Mutating a nanobody against a RelE/ParE family toxin

The nanobody covers a mostly helical surface of its target, together with a short stretch of adjoining strand. The target is a type II toxin-antitoxin system RelE/ParE family toxin from the Bacteroidota/Chlorobiota group, and this surface mixes hydrophobic side chains with several acidic ones. All structures and binding effects here are computed estimates, which experiments would have to confirm.

Target sequence: MVKVIWTRRALNDLEEIGDYISKDSFQYARLTLSKLVDTDLLLSENPMIGRTVPELNDKSIREIIKGSYRIIYQMKNSNCVEILTVFHSSRLLNEKDF

Starting nanobody: QVQLVESVGGLVQPGDSLRLSCAASGPITSFIYMAWFRQVPGKEREFVSHIVFRYIMKYADSVEGRFTISRDSAKRTVYLQMNTLAPEDTAAYYCAAASPAVLRLTSPKDFDSWGQGTLVTVSS

Backbone model:
């Protein structure tokens, strides 16, 4: 099992996603955030489960897609994965996001 | 450091409900976790419930279905609604807070900020 760490940016992203959705549905915000946060369990057991990010040239950066959201993470070392950002798939990703 | 202030607990009868609140004050407004723990004298502090942001909740098996944790929209106050109280729920209840990089905290040692505790007594 590897350690999974959420960056401050990723945590802020989660909170903003929840707050945005909650304007329409508090229950849907809860369900969505629960699914997104559960990604840390998947990564703890299988850090290679995601795919490399098509927009980037860095093989240490991978993604998991959960519904309309992309969860971007990086292999820091053999025992640690860092979740870098979470965002809606309609948004373009660029290197400045890291 | 956050200052956490719990509401006054109380003495209630079996089957009653009680709502606890815990207000955070100070310059910290971005803590990720708020939680409730409880302690019976002579025993270790025990996890009751936590809430992450205001959306993700977890409960100890002994209280699930009876207790509900929630947080106000300003995220300064956490609540514990305790329904169908029983004598085994008698304890000092503590509010706790943390802003960790690792989610899923249930151990008292994972929390840096604690309230003073409030006594809830359910008559036997």
């Amino acid at each position: 099992m590897v350690k999974v760490i959420w960056t401050r940016r990723a945590l802020n992203d989660l909170e903003e996603i929840g707050d945005y959705i909650s304007k329409d549905s508090f229950q849907y915000a809860r369900l969505t955030l629960s699914k997104l946060v559960d990604t840390d369990l998947l990564l703890s057991e299988n850090p290679m489960i995601g795919r490399t990010v098509p927009e980037l040239n860095d093989k240490s950066i991978r993604e998991i897609i959960k519904g309309s959201y992309r969860i971007i993470y990086q292999m820091k070392n053999s025992n640690c994965v860092e979740i870098l950002t979470v965002f809606h798939s309609s948004r373009l990703l660029n290197e400045k996001d890291f | 450091q956050v200052q956490l202030v719990e509401s006054v607990g109380g003495l209630v009868q079996p089957g009653d409900s009680l709502r606890l609140s815990c207000a955070a004050s100070g310059p910290i407004t971005s803590f990720i976790y708020m939680a409730w723990f409880r302690q019976v004298p002579g025993k270790e502090r025990e996890f009751v419930s936590h809430i992450v942001f205001r959306y993700i909740m977890k409960y100890a098996d002994s209280v699930e279905g009876r207790f509900t944790i929630s947080r106000d929209s300003a995220k300064r106050t956490v609540y514990l609604q305790m329904n169908t109280l029983a004598p085994e729920d008698t304890a000092a209840y503590y509010c706790a807070a943390a802003s960790p990089a690792v989610l899923r905290l249930t151990s008292p040692k994972d929390f840096d900020s604690w309230g003073q505790g409030t006594l809830v007594t359910v008559s036997s």

Numbering runs sequentially along each chain and follows no antibody scheme. In the starting model, the binder's CDR2 loop lies against the helical surface, and its CDR3 loop reaches from target Trp6 in the strand to target Leu41. Binder Ile32 in CDR1 touches target Leu11, and binder Lys75 in the framework forms salt bridges with target Glu15 and Asp19. Each step mutates the best design so far, called the parent, and is compared with it.

Step 1. In silico, Arg54→Tyr + Ile56→Met + Val102→Pro + Leu103→Phe should sharply lower affinity for the target. In the parent, Ile56 rests on target Leu33, Ser34 and Val37, and Leu103 on target Trp6, Leu11 and Val37, while Arg54 and Val102 only graze the surface. The variant cannot be placed reliably, so its contacts are unknown and no single mutation can be blamed.

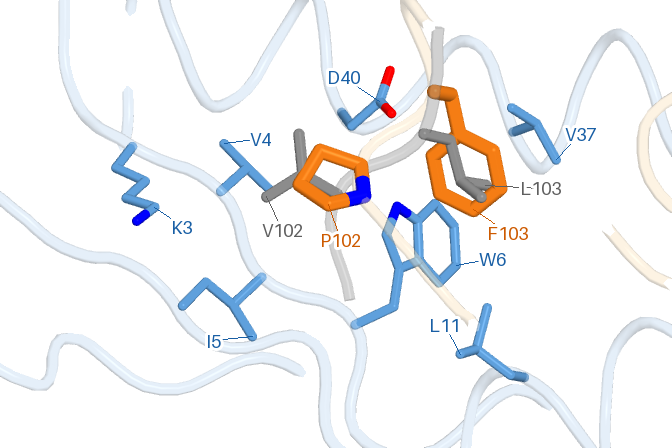
Leu103→Phe and Val102→Pro are laid onto the parent's pose near target Ile5, Trp6, Leu11 and Val37, with old side chains gray, new ones orange and target residues blue. Only one of the repeated predictions is pictured each time, with dashes for its possible hydrogen bonds; a bond that most other predictions lack is treated as absent in the text.

Step 2. For Ile28→Thr, predicted binding to the target is steady. Neither side chain makes lasting contact from this CDR1 position, which probably explains why the added polarity matters little. Binder Arg104 picks up packing against target Asp40 without evident benefit, and the parent stays.

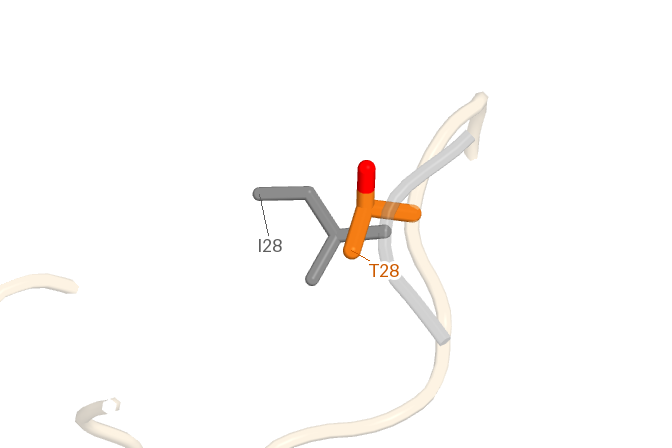
Ile28→Thr is shown with no target residue close enough to draw.

Step 3. Arg54→Asn is likely a setback for modelled binding. The arginine brushes target Ser22 and Phe26, and the asparagine brushes Phe26 and Arg30. Next door, however, binder Tyr55 loses its hydrogen bond to the backbone of target Gly18 and the bond from its own backbone to target Arg30. A residue with little direct contact may therefore help to seat its neighbour. The parent keeps Arg54.

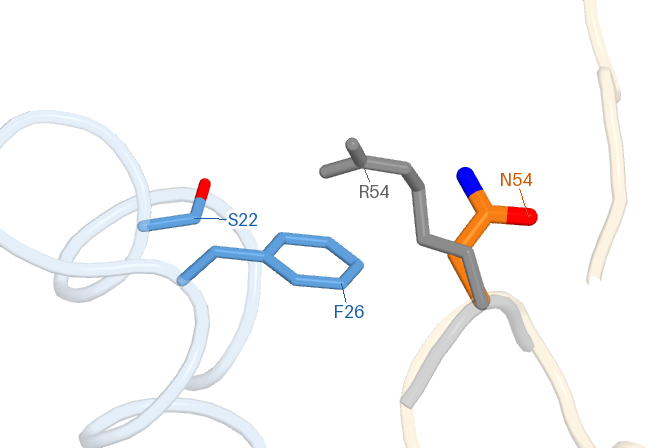
Arg54→Asn is shown beside target Ser22 and Phe26.

Step 4. Relative to the parent, Tyr55→Leu is predicted to make a far poorer binder. The tyrosine nestles among target Gly18, Ser22, Phe26, Ala29, Arg30 and Leu33, and its hydrogen bonds reach Gly18, Asp19, Ser22 and Arg30. With leucine, no trustworthy pose emerges. The site seems to need more than hydrophobicity, plausibly both the broad ring and the hydroxyl at its tip.

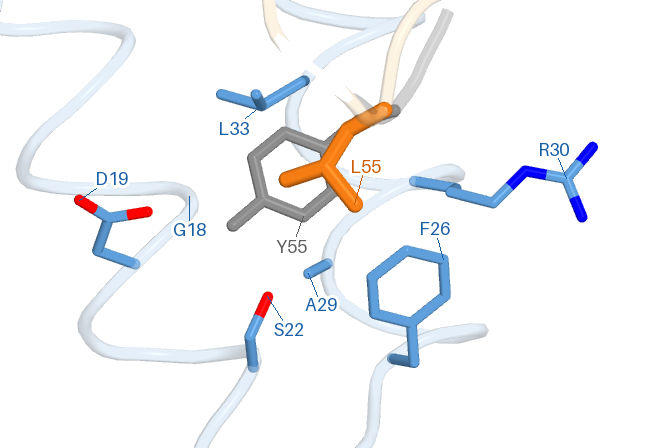
Tyr55→Leu is shown among target Gly18, Asp19, Ser22, Phe26, Arg30 and Leu33.

Step 5. As for Phe53→Val + Arg54→Ser + Leu103→Ile + Arg104→Tyr, the binder ends up binding worse in the model. Phe53 lies against target Leu11, Leu14 and Glu15, which the smaller valine hardly reaches. Ile103 retains only target Val37, and Tyr104 offers a hydrogen bond to target Asp38 in place of salt bridges to Asp38 and Asp40. Ser54 gains hydrogen bonds to target Glu15, but the pose shifts and binder Ala101 loses its backbone bond to target Trp6. The new polar contacts apparently cannot repay these combined losses.

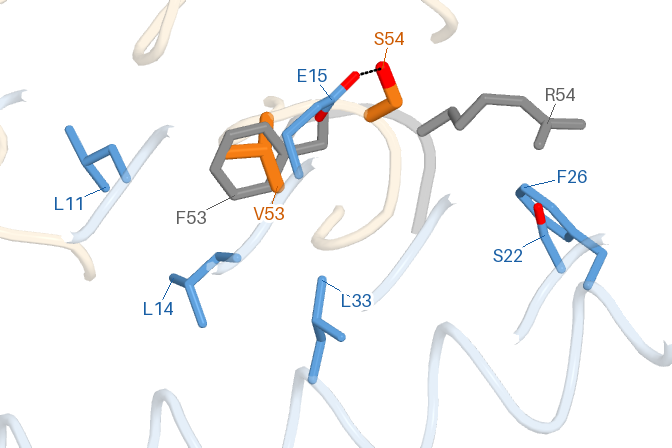
Phe53→Val and Arg54→Ser are shown with target Leu11, Leu14, Glu15, Ser22 and Phe26.

Step 6. Leu103→Ile, now taken alone, is computed to impair binding. Both isomers contact target Trp6, Leu11 and Val37, so the local contacts do not explain the drop. Elsewhere, binder Tyr55 loses its bond to the backbone of target Gly18. Isoleucine branches closer to the main chain, which might change how the binder settles. The starting design remains the parent.

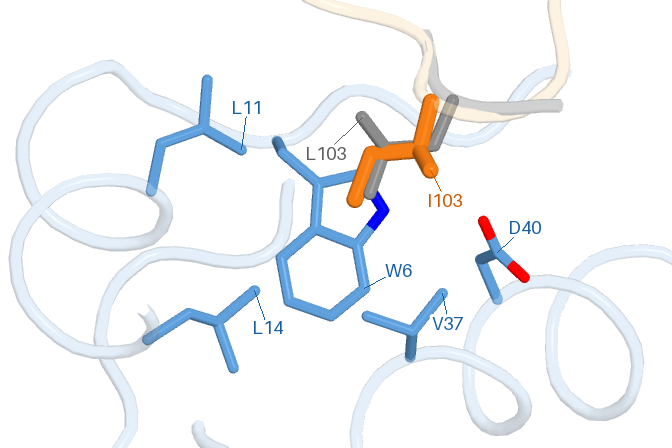
Leu103→Ile is shown against target Trp6, Leu11 and Val37.

Step 7. In silico, Tyr33→Gln + Ile56→Val + Met57→Thr + Arg104→His should raise affinity for the target. His104 gives up the arginine's salt bridges but keeps the bond to the backbone of target Val37 and the contact with Leu41. It also lies against target Val37 and Asp38 and hydrogen-bonds to Asp40. Val56 holds target Leu33 and Ser34 while releasing Val37, Thr57 loses the methionine's contact with target Arg30, and binder position 33 has no lasting contact either way. A compact polar ring may suit this partly acidic, partly hydrophobic patch, but the gain cannot be assigned to one mutation. All four carry forward in the new parent.

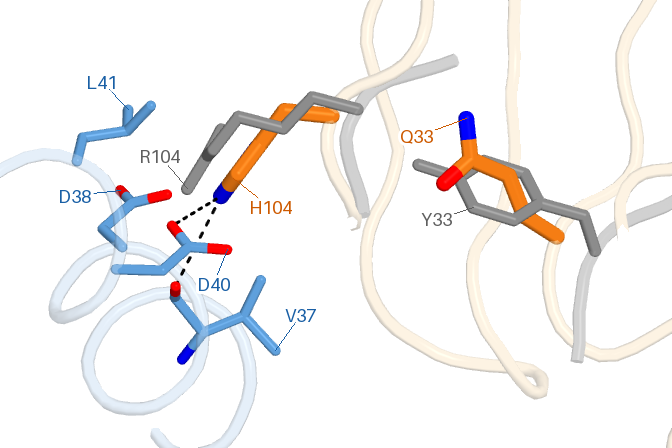
Arg104→His and Tyr33→Gln are shown, along with target Val37, Asp38, Asp40 and Leu41.

Step 8. For Arg54→Trp, expected binding to the target is much lower. Arg54 leans on target Phe26 in this parent, whereas the tryptophan variant has no dependable placement. An aromatic neighbour on the target does not guarantee a home for another ring, and the rigid indole may fit poorly where a flexible, charged chain can adapt.

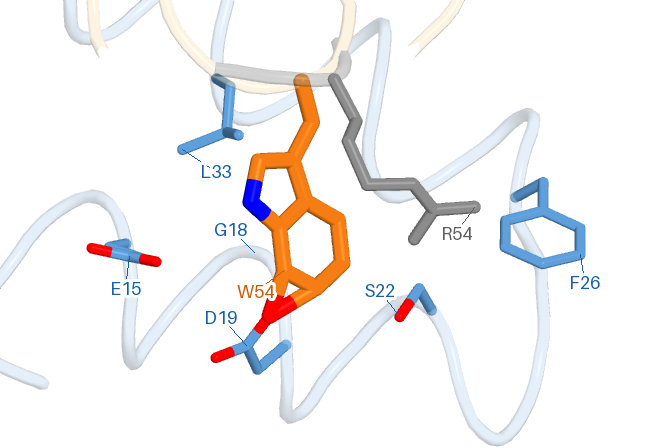
Arg54→Trp is shown near target Glu15, Asp19, Ser22 and Phe26.

Step 9. Tyr55→Phe + Thr57→Pro + Pro100→Ala + Ala101→Pro is likely a large setback for predicted binding. The pose is too uncertain to read, so any explanation rests on the parent. Phenylalanine lacks the hydroxyl available for bonding around target Asp19 and Ser22. Proline has no backbone NH and restricts loop shape, which could disturb the backbone pairing of binder position 101 with target Trp6. Binder Thr57 and Pro100 have little or no contact, but their share of the loss cannot be separated.

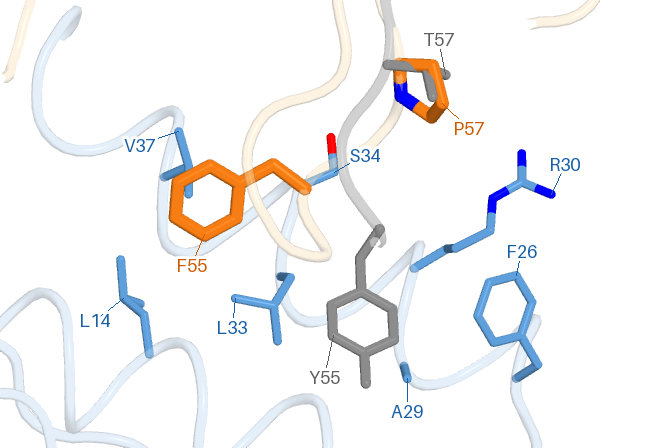
Tyr55→Phe and Thr57→Pro are laid onto the parent's pose near target Phe26, Ala29, Arg30 and Leu33.

Step 10. Relative to the parent, Ser30→Arg makes an equivalent binder by prediction. Neither residue engages the target steadily from this CDR1 position. A positive charge without a partner seems to earn nothing, despite the acidic groups at the site, and the parent keeps its serine.

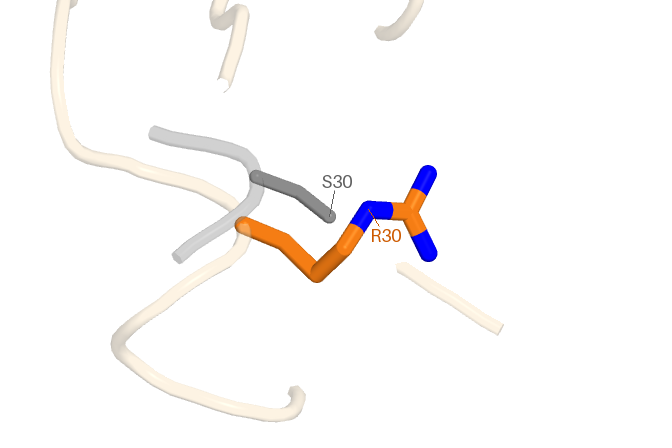
Binder Ser30→Arg is shown with no target residue within drawing distance.

Step 11. As for Ala101→Ser, the modelled binder ends up binding about as well as before. The backbone-to-backbone hydrogen bond with target Trp6 survives, although contact with target Ile5 goes and binder His104 no longer rests on target Asp38. This suggests that those packing contacts are dispensable. The mutation is not carried forward.

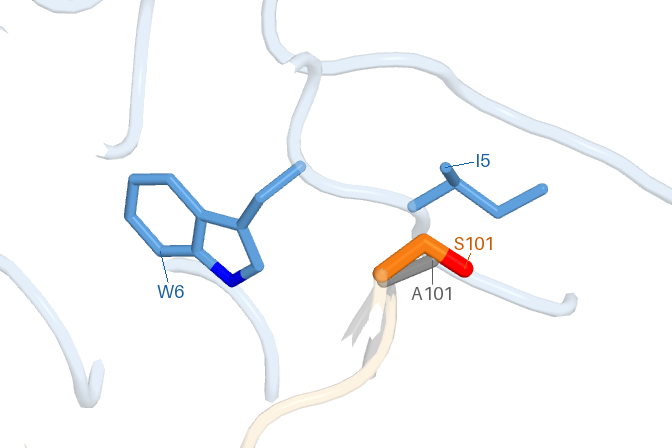
Ala101→Ser is shown next to target Ile5 and Trp6.

Step 12. Tyr55→Lys is computed to impair binding severely. The parent's tyrosine links the region of target Gly18 and Asp19 to that of Arg30 and Leu33, and the lysine variant yields no credible complex. Lysine has length and can donate hydrogen bonds, but like leucine it probably cannot fill the space as a flat ring does.

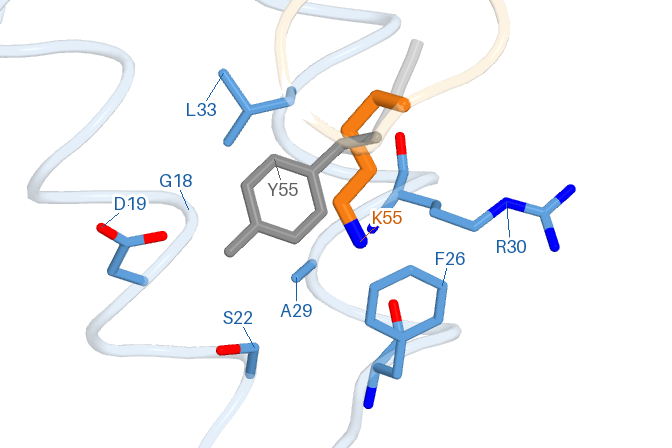
Tyr55→Lys is laid onto the parent's pose among target Gly18, Asp19, Ser22, Phe26 and Arg30.

Step 13. Ser99→Asp is likely an improvement in predicted binding. Neither residue has a persistent target contact, so direct contacts do not explain the gain. Longer-range attraction to nearby target Arg8 is one possibility, and an effect on CDR3 shape is another. In this model, binder Arg54 also forms a salt bridge with target Asp19 and binder Thr57 hydrogen-bonds to target Arg30, though the link to the mutation is unclear. Asp99 joins the mutations from step 7 in the new parent.

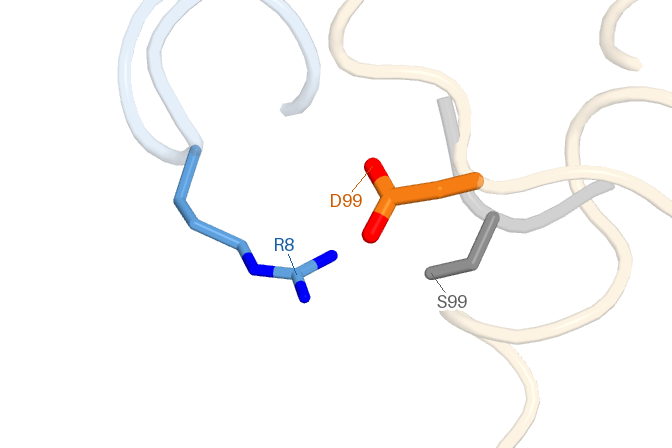
Ser99→Asp is shown with target Arg8.

Step 14. In silico, Arg54→Ala + Tyr55→Val + Val102→Ile + Leu103→Glu should greatly lower affinity. The variant has no reliable pose. Alanine cannot reproduce the arginine's bonds to target Asp19 and Ser22, and valine lacks the tyrosine's ring and hydroxyl. Glutamate brings a charge to where leucine meets target Trp6 and Val37, while binder Val102 only skims the strand to begin with. Several of these changes could contribute.

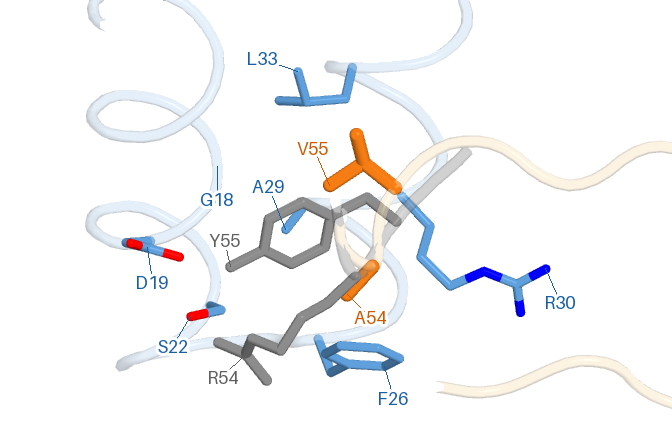
Tyr55→Val and Arg54→Ala are laid onto the parent's pose beside target Asp19, Ser22, Phe26 and Arg30.

Step 15. For Phe53→Ile + Arg54→Tyr + Pro100→Val + Ala101→Val, computed binding is far lower. Binder positions 53 and 100 both let go of target Leu11. Tyr54 keeps target Phe26 but loses the bonds to Asp19 and Ser22, and binder Lys75 also loses its salt bridge to target Asp19. Val101 preserves the backbone bond to target Trp6 and adds contact with Ile5, and binder Phe31 reaches target Leu11. These gains appear too small to offset the losses.

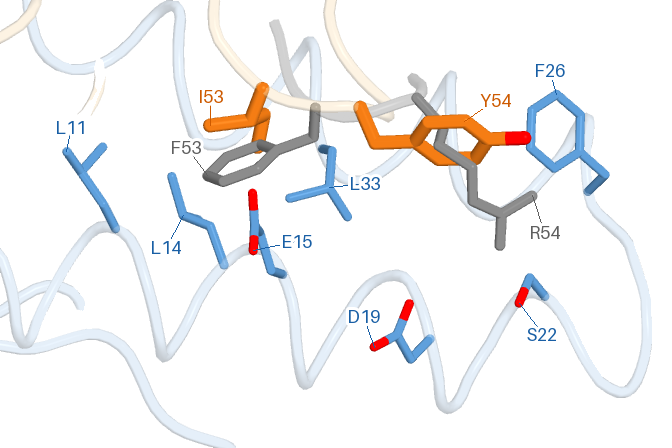
Phe53→Ile and Arg54→Tyr are shown with target Leu11, Leu14, Glu15, Asp19 and Phe26.

Step 16. Relative to the parent, Arg54→His + Tyr55→Asn + Thr57→Gln + Leu103→Asn is expected to make a much poorer binder. All four original residues contact the target, and no convincing arrangement is found once they are replaced. The asparagines can form hydrogen bonds, but they probably offer too little nonpolar surface for target Phe26 and Leu33 at one site, and Trp6 and Val37 at the other. The individual effects remain unresolved.

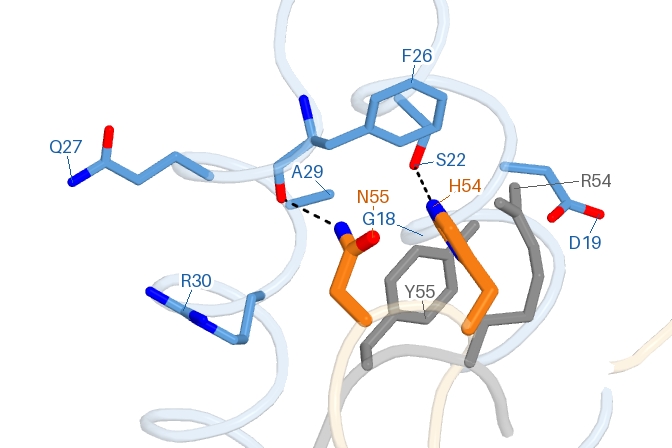
Tyr55→Asn and Arg54→His are shown near target Asp19, Ser22, Phe26 and Arg30.

Step 17. As for Phe53→Thr + Arg54→Tyr + Pro100→Ala + Leu103→Phe, the binder ends up with far worse predicted binding. Thr53 retains target Glu15 but loses Leu11 and Leu14, while Tyr54 and Ala100 make only glancing contact. The salt bridges from binder positions 54 and 75 to target Asp19 disappear again. Phe103 spreads onto target Leu11 and Asp40, and binder Val52 and Ala101 also reach that leucine. Extra packing elsewhere seems a poor substitute for the original CDR2 contacts, and the parent stays.

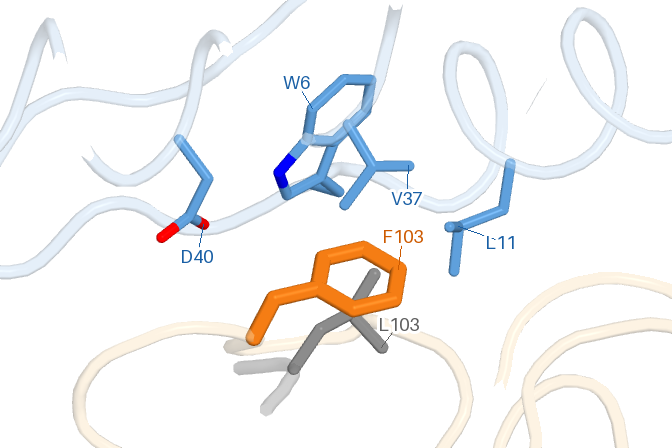
Leu103→Phe is shown against target Trp6, Leu11, Val37 and Asp40.

The best design overall comes from step 13 and carries Tyr33→Gln + Ile56→Val + Met57→Thr + Ser99→Asp + Arg104→His. It is predicted to bind far better than the starting nanobody, and its interface is modelled with confidence.

Final nanobody: QVQLVESVGGLVQPGDSLRLSCAASGPITSFIQMAWFRQVPGKEREFVSHIVFRYVTKYADSVEGRFTISRDSAKRTVYLQMNTLAPEDTAAYYCAAADPAVLHLTSPKDFDSWGQGTLVTVSS

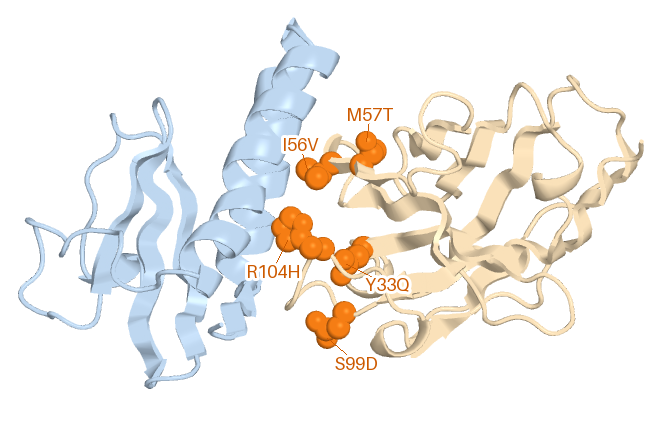
The whole final complex is shown with the target pale blue, the binder pale orange and the side chains that differ from the start as orange spheres.

Against this target, the predictions favor a binder built around Phe53, Arg54 and Tyr55 in CDR2. Tyr55 combines aromatic packing with hydrogen bonding, and every variant that replaces it loses a reliable pose. Position 54 does best with a long, flexible, positive side chain that can lie on target Phe26 and reach Asp19, which framework Lys75 also engages. Position 53 appears to need a large hydrophobic group over target Leu11 and Leu14, although it is only ever changed in combination.

In CDR3, the models favor leucine at 103 against target Trp6 and Val37, and a small residue at 101, alanine or serine, whose backbone can pair with target Trp6. They favor His104 beside target Asp38, Asp40 and Leu41 as part of a set with binder Gln33, Val56 and Thr57. They also favor an aspartate at binder position 99, despite its lack of steady contact. The changes to avoid are replacing Tyr55 or Arg54, shrinking Phe53, and substituting Leu103, even with its isomer. The mutations tried at binder positions 28 and 30 bring no predicted benefit.